Designing a minibinder against neuroglobin

The surface this binder covers on neuroglobin, an oxygen-binding globin of the nervous system, is mostly helical and mixes hydrophobic side chains with charged and polar ones. The binder is a helical miniprotein of 64 residues.

Target sequence: MESGMRLSGGQRALIRESWQRVSGSPVQHGLVLFTRLFDLDPDLLPLFQYNCKQFASPQECLSAPEFLDHIRKVMLVIDAAVSHLENLSCLEEYLCNLGKKHQAVGVKVESFSTVGESLLYMLEKCLGAAFSPEVQEAWSKLYNAVVKAMQRGWETLPEGD

Starting binder: SEQEEADAARDAAIELRAFMIILGGFDLDEMERLINGIANPGLKALYQDVLRRLREYDAERAAQ

A model of the two together, with the target as the first chain:
Amino acid sequence: MESGMRLSGGQRALIRESWQRVSGSPVQHGLVLFTRLFDLDPDLLPLFQYNCKQFASPQECLSAPEFLDHIRKVMLVIDAAVSHLENLSCLEEYLCNLGKKHQAVGVKVESFSTVGESLLYMLEKCLGAAFSPEVQEAWSKLYNAVVKAMQRGWETLPEGD
Amino acid sequence: SEQEEADAARDAAIELRAFMIILGGFDLDEMERLINGIANPGLKALYQDVLRRLREYDAERAAQ
Repeated sequence: MESGMRLSGGQRALIRESWQRVSGSPVQHGLVLFTRLFDLDPDLLPLFQYNCKQFASPQECLSAPEFLDHIRKVMLVIDAAVSHLENLSCLEEYLCNLGKKHQAVGVKVESFSTVGESLLYMLEKCLGAAFSPEVQEAWSKLYNAVVKAMQRGWETLPEGD
Repeated sequence: SEQEEADAARDAAIELRAFMIILGGFDLDEMERLINGIANPGLKALYQDVLRRLREYDAERAAQ
């Protein structure tokens, strides 16, 4: 079975081609992503504060100019990640080895899965019929490999101590 | 070796903190400090490209 972080050249091409269709309208598609994210995990809303003010609702957040700038930045980060897919596909073994030695990770594993589900949801809405099973498999393989690597490291931490 | 394990642990902690920064907002000066500590060249190059793109965006916004 192929390593979770290894994408074929064909799978990398599918990811790059599909992303090109999304990245032309970054705010529109980023709003789809974050709307889904807040629907799945409302506890993420307090992370977004500007000038020491928290938003009262996801709807207030999604319409704020400061958050729209944040969306543009998130989309730039994803664009960079797509430009560096070969480097990302080599990280699973590296991340797994760190789980044995590290206890001080404060990130919830569920947050990683929720981000991935929201990304796939946005890609499906943007691409429609072009979100073929092959495109979906390529994106899912990439994101699942990242999540699995972090989960494996997480699960090797001592419980209750 | 001990050095390889220490470098790997540092890189994972930096990556997880960078991920949390992306979710909660972008403090580019803190991101730069974290990136300077990354040992893995491929991971460092990725985050350096991210930082460059974000700084260019901020500069364009400030000029408006």

Nothing here is measured: the structures are computed, and every effect on binding is a prediction based on the modelled interface.

At the start, binder helix 3 lies along the target stretch from Asp69 to His84. Binder Arg53, Asp58 and Arg61 form salt bridges with target Asp79, Lys73 and Asp69, respectively. Binder Phe26, in a loop, rests against target His70, Lys73, Val74 and Val77, while binder Leu16 in helix 1 meets target Phe112 and Met150. Each trial mutates the parent sequence, meaning the best binder so far, and is compared with it.

1. Met20Gln + Asn40Gln + Ala45Glu is favored by the calculation and becomes the parent sequence. Position 20 in helix 1 has no steady target contact before or after. Loop residue 40 trades a light touch on target Leu91 and Tyr94 for one on Cys90, and Glu45 in helix 3 grazes target Asn87 as well as His84. The pose shifts, but these faint contacts do not explain the gain.

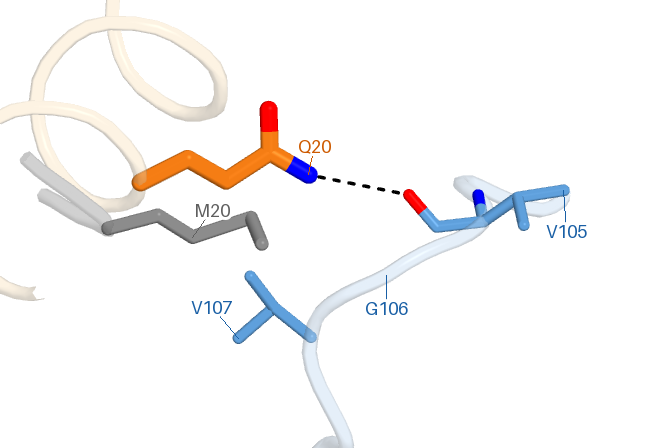
Met20Gln near target Val105, Gly106 and Val107, with the old side chain gray, the new one orange and target residues blue. These views use one predicted model apiece and draw its polar contacts as dashes; the text goes by what most predictions agree on, which may be fewer bonds.

2. Leu16Phe + Leu23His + Asp58Glu gives a poorer predicted binder and is dropped. In the parent, Leu16 lies against target Trp154, Leu23 brushes target Leu47 and Phe48, and Asp58 pairs with target Lys73. The variant cannot be placed reliably. A polar histidine may suit that greasy neighborhood badly, or the longer acid may misalign the salt bridge, but neither is tested alone.

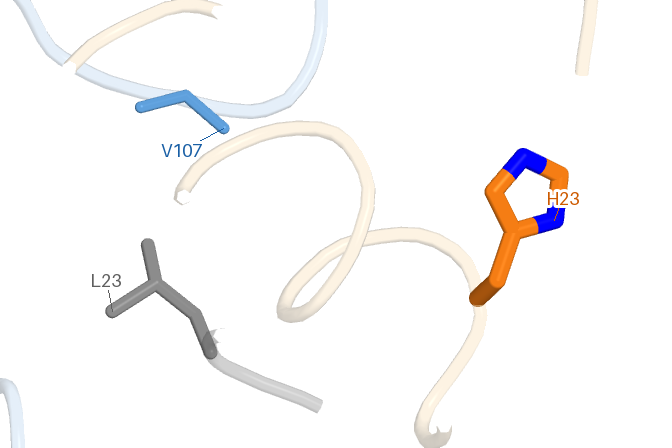
Leu23His near target Val107, with the variant laid onto the earlier pose.

3. Ala9Glu + Leu46Phe leaves predicted affinity about the same, so the parent stays. Position 9 in helix 1 loses its slight contacts with target Leu98, Thr156 and Pro158. In helix 3, Phe46 keeps the leucine's packing against target Ala80 and His84 but exchanges Leu88 for Ala81. The pose shifts, and the site appears able to accommodate a ring.

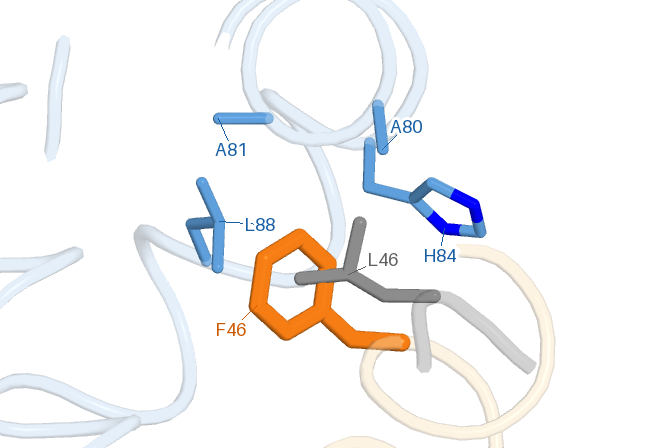
Leu46Phe with target Ala80, Ala81, His84 and Leu88.

4. Ala8Lys + Ala12Leu + Gln40Met is predicted to be harmless but no help, and is not kept. The helix 1 alanines lightly touch the target around Leu95, whereas their larger replacements find no steady partner in the shifted pose. Met40 settles against target Tyr94, where glutamine only grazes Cys90. Small gains and losses may cancel.

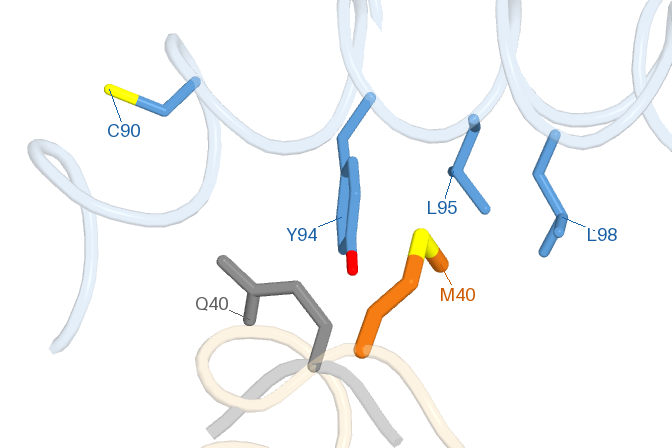
Gln40Met with target Cys90, Tyr94, Leu95 and Leu98.

5. Gly24Phe makes little difference to the calculation, and the parent is unchanged. The glycine in helix 1 has no lasting contact, while phenylalanine reaches target Leu44 and Leu47, a natural match for a nonpolar ring. Binder Ile22 and Leu23 pick up target Val77 and Val115, but binder Leu54 loses target Leu76. Added packing does not automatically improve a design.

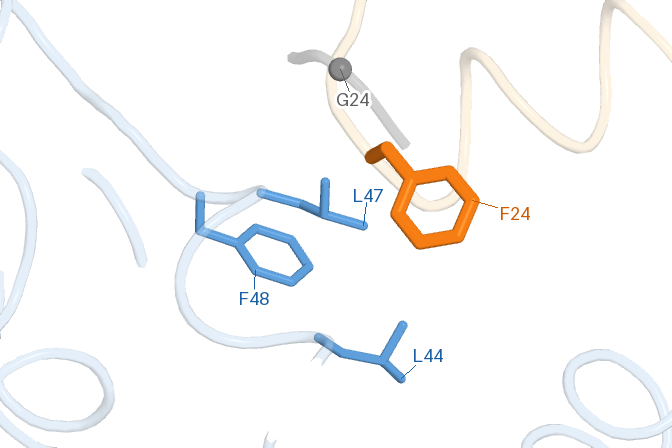
Gly24Phe with target Leu44, Leu47 and Phe48.

6. With Ala12Ile, predicted affinity increases, and the mutation is carried forward. Alanine only skims target Leu95 and Gly153, whereas isoleucine sits against Val107 in a shifted pose. Binder Leu34 gains target Trp154, binder Leu43 gains target Ala149, and binder Ile22 makes a backbone hydrogen bond to target His70. This single mutation earns the credit, though the benefit may come as much from repositioning the binder as from local hydrophobic contact.

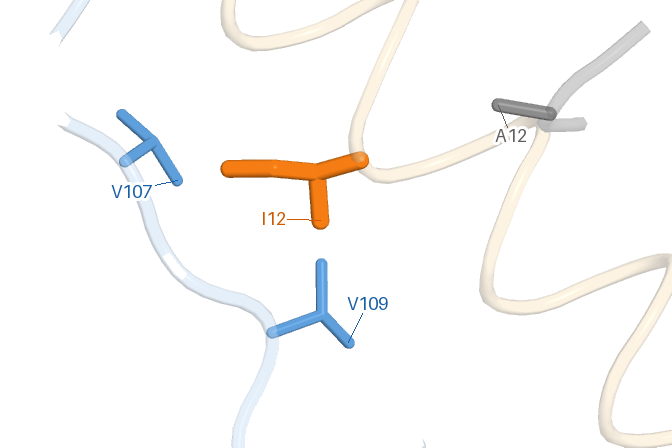
Ala12Ile with target Val107 and Val109, the old binder laid onto the new pose.

7. Ile12Met + Leu43Ile + Asp58Leu is strongly disfavored by the calculation and is discarded. No dependable pose emerges. In the parent, Ile12 meets target Val107, Leu43 in helix 3 fits against target Leu91, Ala149 and Gly153, and Asp58 pairs with target Lys73. Leucine cannot make that salt bridge, a plausible cost, although the altered shapes at 12 and 43 could also matter.

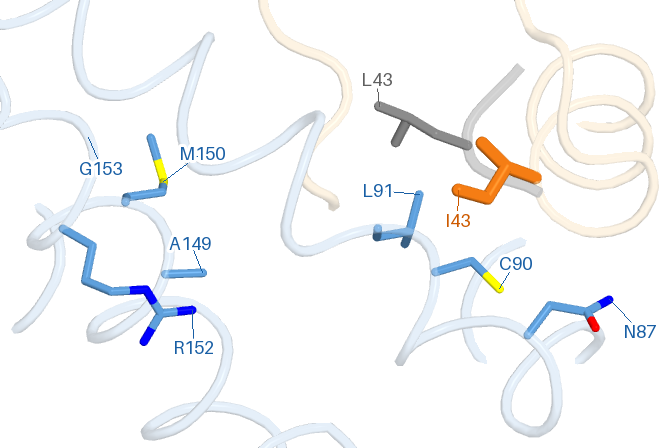
Leu43Ile with target residues including Leu91, Ala149 and Gly153.

8. Predicted affinity decreases sharply with Leu43Met + Arg53Ala + Tyr57Phe, so the parent stands. Binder Arg53 normally pairs with target Asp79 and hydrogen bonds to Ser83. Binder Tyr57 hydrogen bonds to target Asp69 while lying across Arg72, Lys73 and Leu76. The mutations remove those polar groups and reshape the side chain facing target Leu91. Lost polar anchoring is a reasonable guess, but the variant has no trustworthy pose to inspect.

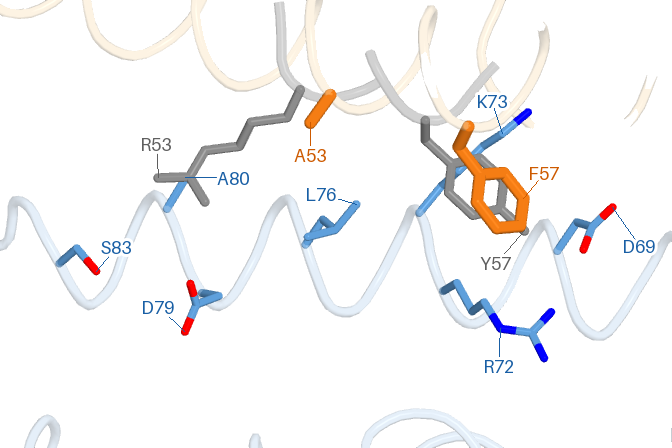
Tyr57Phe and Arg53Ala with target Asp69, Arg72, Lys73, Leu76, Asp79, Ala80 and Ser83.

9. The predicted effect of Phe26Asp + Met31Gln + Leu43Val is negative, and none is kept. Asp26 retains nothing of the ring's packing against target His70, Lys73, Val74 and Val77, and the binder adopts a different pose. Val43 holds target Leu91 but has Tyr94 in place of Ala149 and Gly153. Position 31 in helix 2 stays off the interface. Putting a small acid where a ring covers valines probably contributes to the loss.

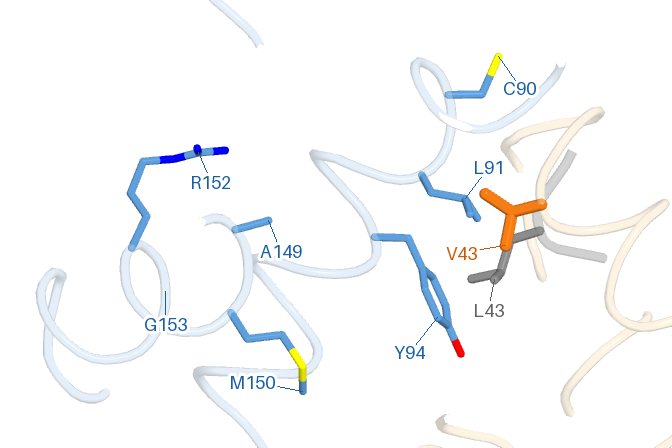
Leu43Val with target residues including Leu91, Tyr94, Ala149 and Gly153.

10. Ala13Met + Gly42Leu is predicted to be harmful and is set aside. Neither residue at 13, in helix 1, engages the target. Leu42 in helix 3 leans on target Asn87 and Cys90, where glycine hardly reaches Asn87. However, the pose shifts, and binder Phe19, Leu34 and Leu43 lose target Leu44, Trp154 and Ala149, respectively. Those losses may outweigh the local gain.

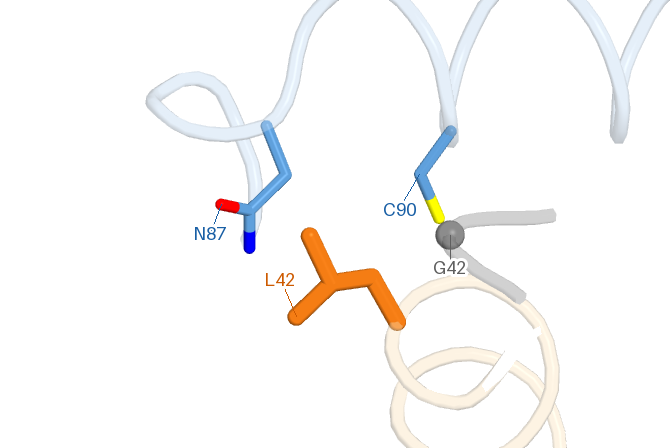
Gly42Leu with target Asn87 and Cys90.

11. Ile14Arg + Glu15Trp + Asp49Ser yields a far poorer predicted binder and goes no further. In the parent's helix 1, Ile14 contacts target Gln151 and Glu155, and Glu15 contacts target Phe112. Asp49 in helix 3 hydrogen bonds to target His84. The bulkier residues might crowd the interface, and serine might fall short of the histidine, but the variant's placement is too uncertain to tell.

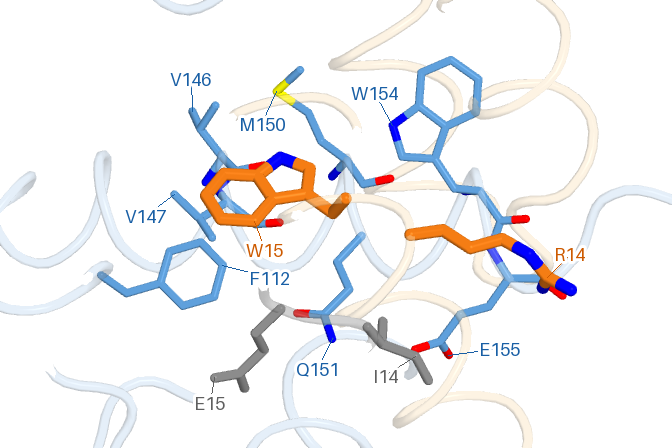
Glu15Trp and Ile14Arg near target Phe112, Gln151 and Glu155, with the variant laid onto the earlier pose.

12. The calculation heavily disfavors Leu46Trp + Leu54Ala, leaving the parent in place. Binder Leu46 sits against target Ala80 and His84, and binder Leu54 against target Lys73 and Leu76. The variant finds no convincing pose. Since phenylalanine is tolerated at 46 in trial 3, a ring as such is unlikely to be the problem. Tryptophan may be too large, alanine at 54 may leave a gap, or both.

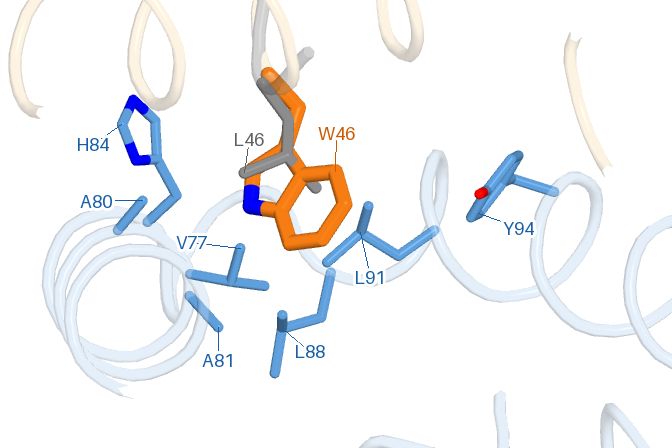
Leu46Trp with target residues including Ala80, Ala81, His84 and Leu88.

13. Ala9Glu + Leu16Tyr + Gly42Leu is predicted to be helpful and gives a new parent sequence. Leu16 has no steady contact by this stage, whereas Tyr16 nestles against target Phe112, Gly153 and Trp154. Glu9 grazes target Leu98, His102 and Thr156, and Leu42 meets target Asn87. The pose shifts, with binder Ile12 gaining target Leu95 and binder Leu34 losing target Trp154, among other exchanges. Aromatic packing by Tyr16 is an attractive explanation, since the other mutations appear in earlier sets without benefit, but it is not isolated.

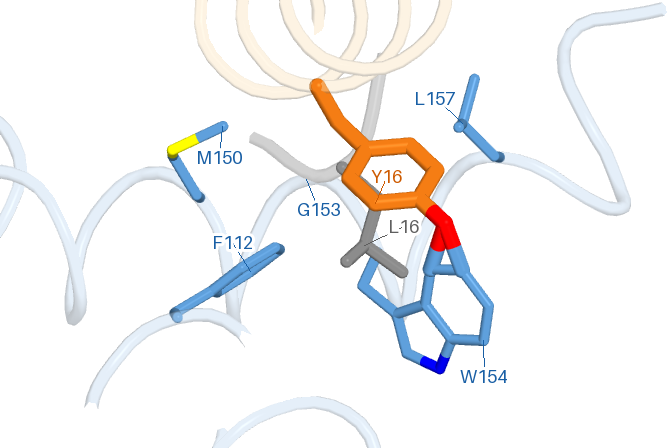
Leu16Tyr with target Phe112, Met150, Gly153, Trp154 and Leu157, the old binder laid onto the new pose.

14. Arg17Lys + Gly24Phe + Leu46Phe makes a better predicted binder, and all three are retained. Position 17 shows no steady contact in either form here. Phe24 covers target Leu44, Leu47 and Phe48, and Phe46 adds target Ala81 to the leucine's Ala80, His84 and Leu88. Binder Asp7 and Asp11 also gain hydrogen bonds to target Tyr94. Both phenylalanines appear in earlier neutral trials, so any benefit from them may depend on the current pose or on the combination.

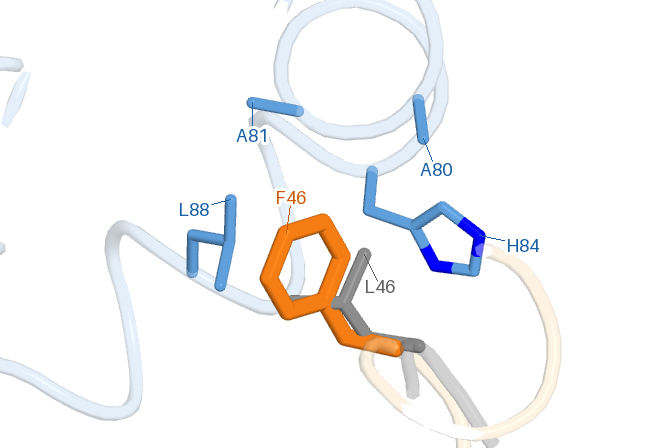
Leu46Phe beside target Ala80, Ala81, His84 and Leu88.

15. Predicted affinity decreases with Ala8Glu + Ala13Met, which is not adopted. Binder Ala8 rests on target Tyr94 and makes a backbone hydrogen bond to it. Glu8 keeps the packing and adds target Leu98, but that bond disappears, as does the one from binder Asp7. A larger side chain may disturb the close approach of helix 1. Met13 again contacts nothing steadily, though it cannot be ruled out as a cause.

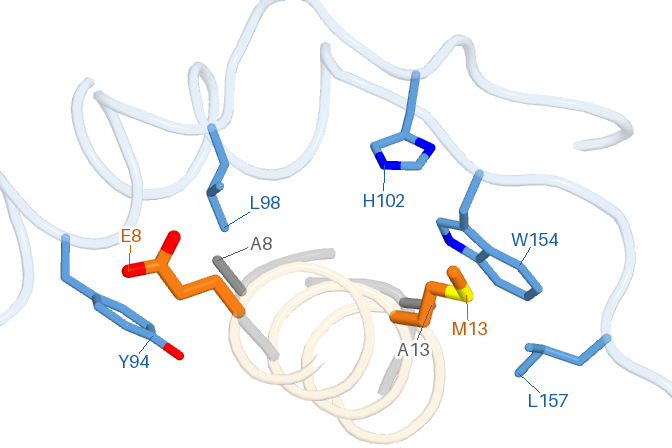
Ala8Glu and Ala13Met with target Tyr94, Leu98, His102, Trp154 and Leu157.

16. Glu4Tyr + Ile12Tyr + Phe46Tyr has a negative predicted effect, so the parent remains. Tyr4 firms up a marginal contact with target Tyr94. Tyr12 trades target Met150 for Leu98 and Arg152 and hydrogen bonds to the backbone of Leu95. Tyr46 keeps the ring's packing and bonds to the backbone of target Val77, which binder Val50 no longer touches. The contacts do not readily explain the decline, though burying hydroxyl groups can cost more than their bonds return.

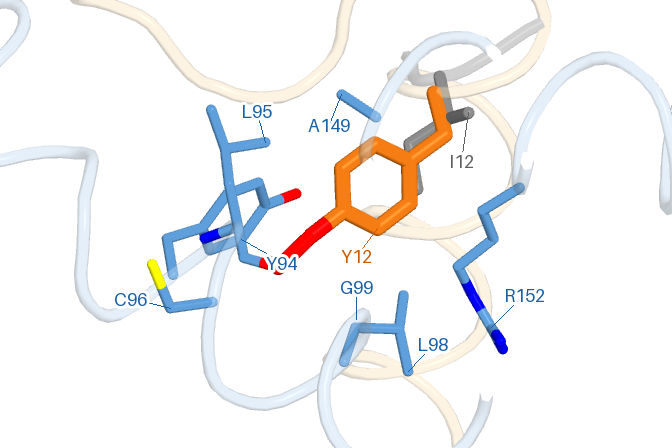
Ile12Tyr with target residues including Leu95, Leu98, Ala149 and Arg152.

17. Ile12Ala + Glu15Met is favored by the calculation and is kept. Position 12 gives up target Leu95, Ala149 and Met150 and now touches Arg152. Met15 takes over target Leu95 and Ala149, whereas the glutamate lies against Met150. Binder Leu43 also gains target Leu95, while binder Val50 loses target Val77. A flexible nonpolar chain probably suits this patch better than an acid, and the smaller residue at 12 may make room for it.

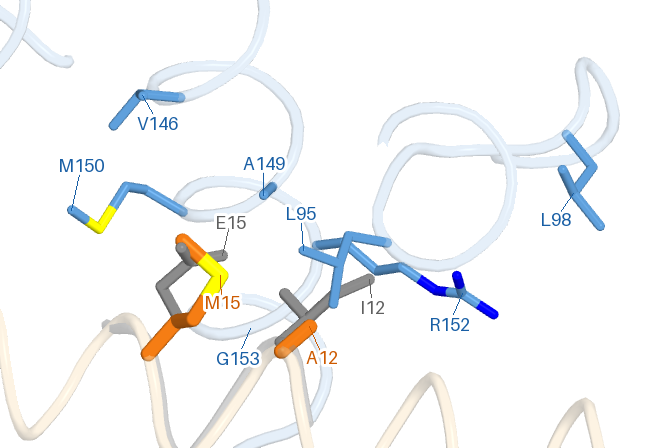
Ile12Ala and Glu15Met with target residues including Leu95, Ala149, Met150 and Arg152.

The design from trial 17 is the best overall, a far better predicted binder than the start, with a confidently modelled interface. It carries Ala9Glu + Glu15Met + Leu16Tyr + Arg17Lys + Met20Gln + Gly24Phe + Asn40Gln + Gly42Leu + Ala45Glu + Leu46Phe, with position 12 back at alanine.

Final binder: SEQEEADAERDAAIMYKAFQIILFGFDLDEMERLINGIAQPLLKEFYQDVLRRLREYDAERAAQ

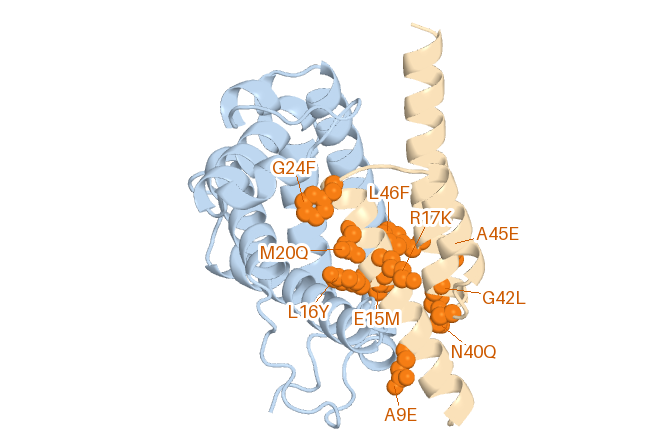
The final complex, with neuroglobin pale blue, the binder pale orange and side chains that differ from the start as orange spheres.

Against this target, the predictions favor a broad, largely hydrophobic face on binder helix 1. That means methionine at 15 for target Leu95 and Ala149, aromatics at 16 and 19 for target Phe112 and Met150, leucine at 23 for target Phe34 and Val115, and phenylalanine at 24 for target Leu44, Leu47 and Phe48. Near target Tyr94, they favor a small residue at binder position 8, with Asp7 and Asp11 hydrogen bonding alongside. The preferred size at 12 seems to depend on its neighbors and the pose.

Elsewhere, the favored binder keeps Phe26 over target Val74 and Val77, Leu43 on target Leu91, Phe46 by target Ala80 and His84, and Leu54 on target Leu76. Its helix 3 also supplies polar partners: Asp49 for target His84, Arg53 for target Ser83, Asp58 for target Lys73, and Tyr57 and Arg61 for target Asp69. The predictions disfavor combinations that strip such polar groups, put polar residues at 23 or 26, replace Leu43, shrink Leu54 or enlarge 46 beyond phenylalanine. Those warnings all come from grouped mutations, so the share owed to any one position remains an inference.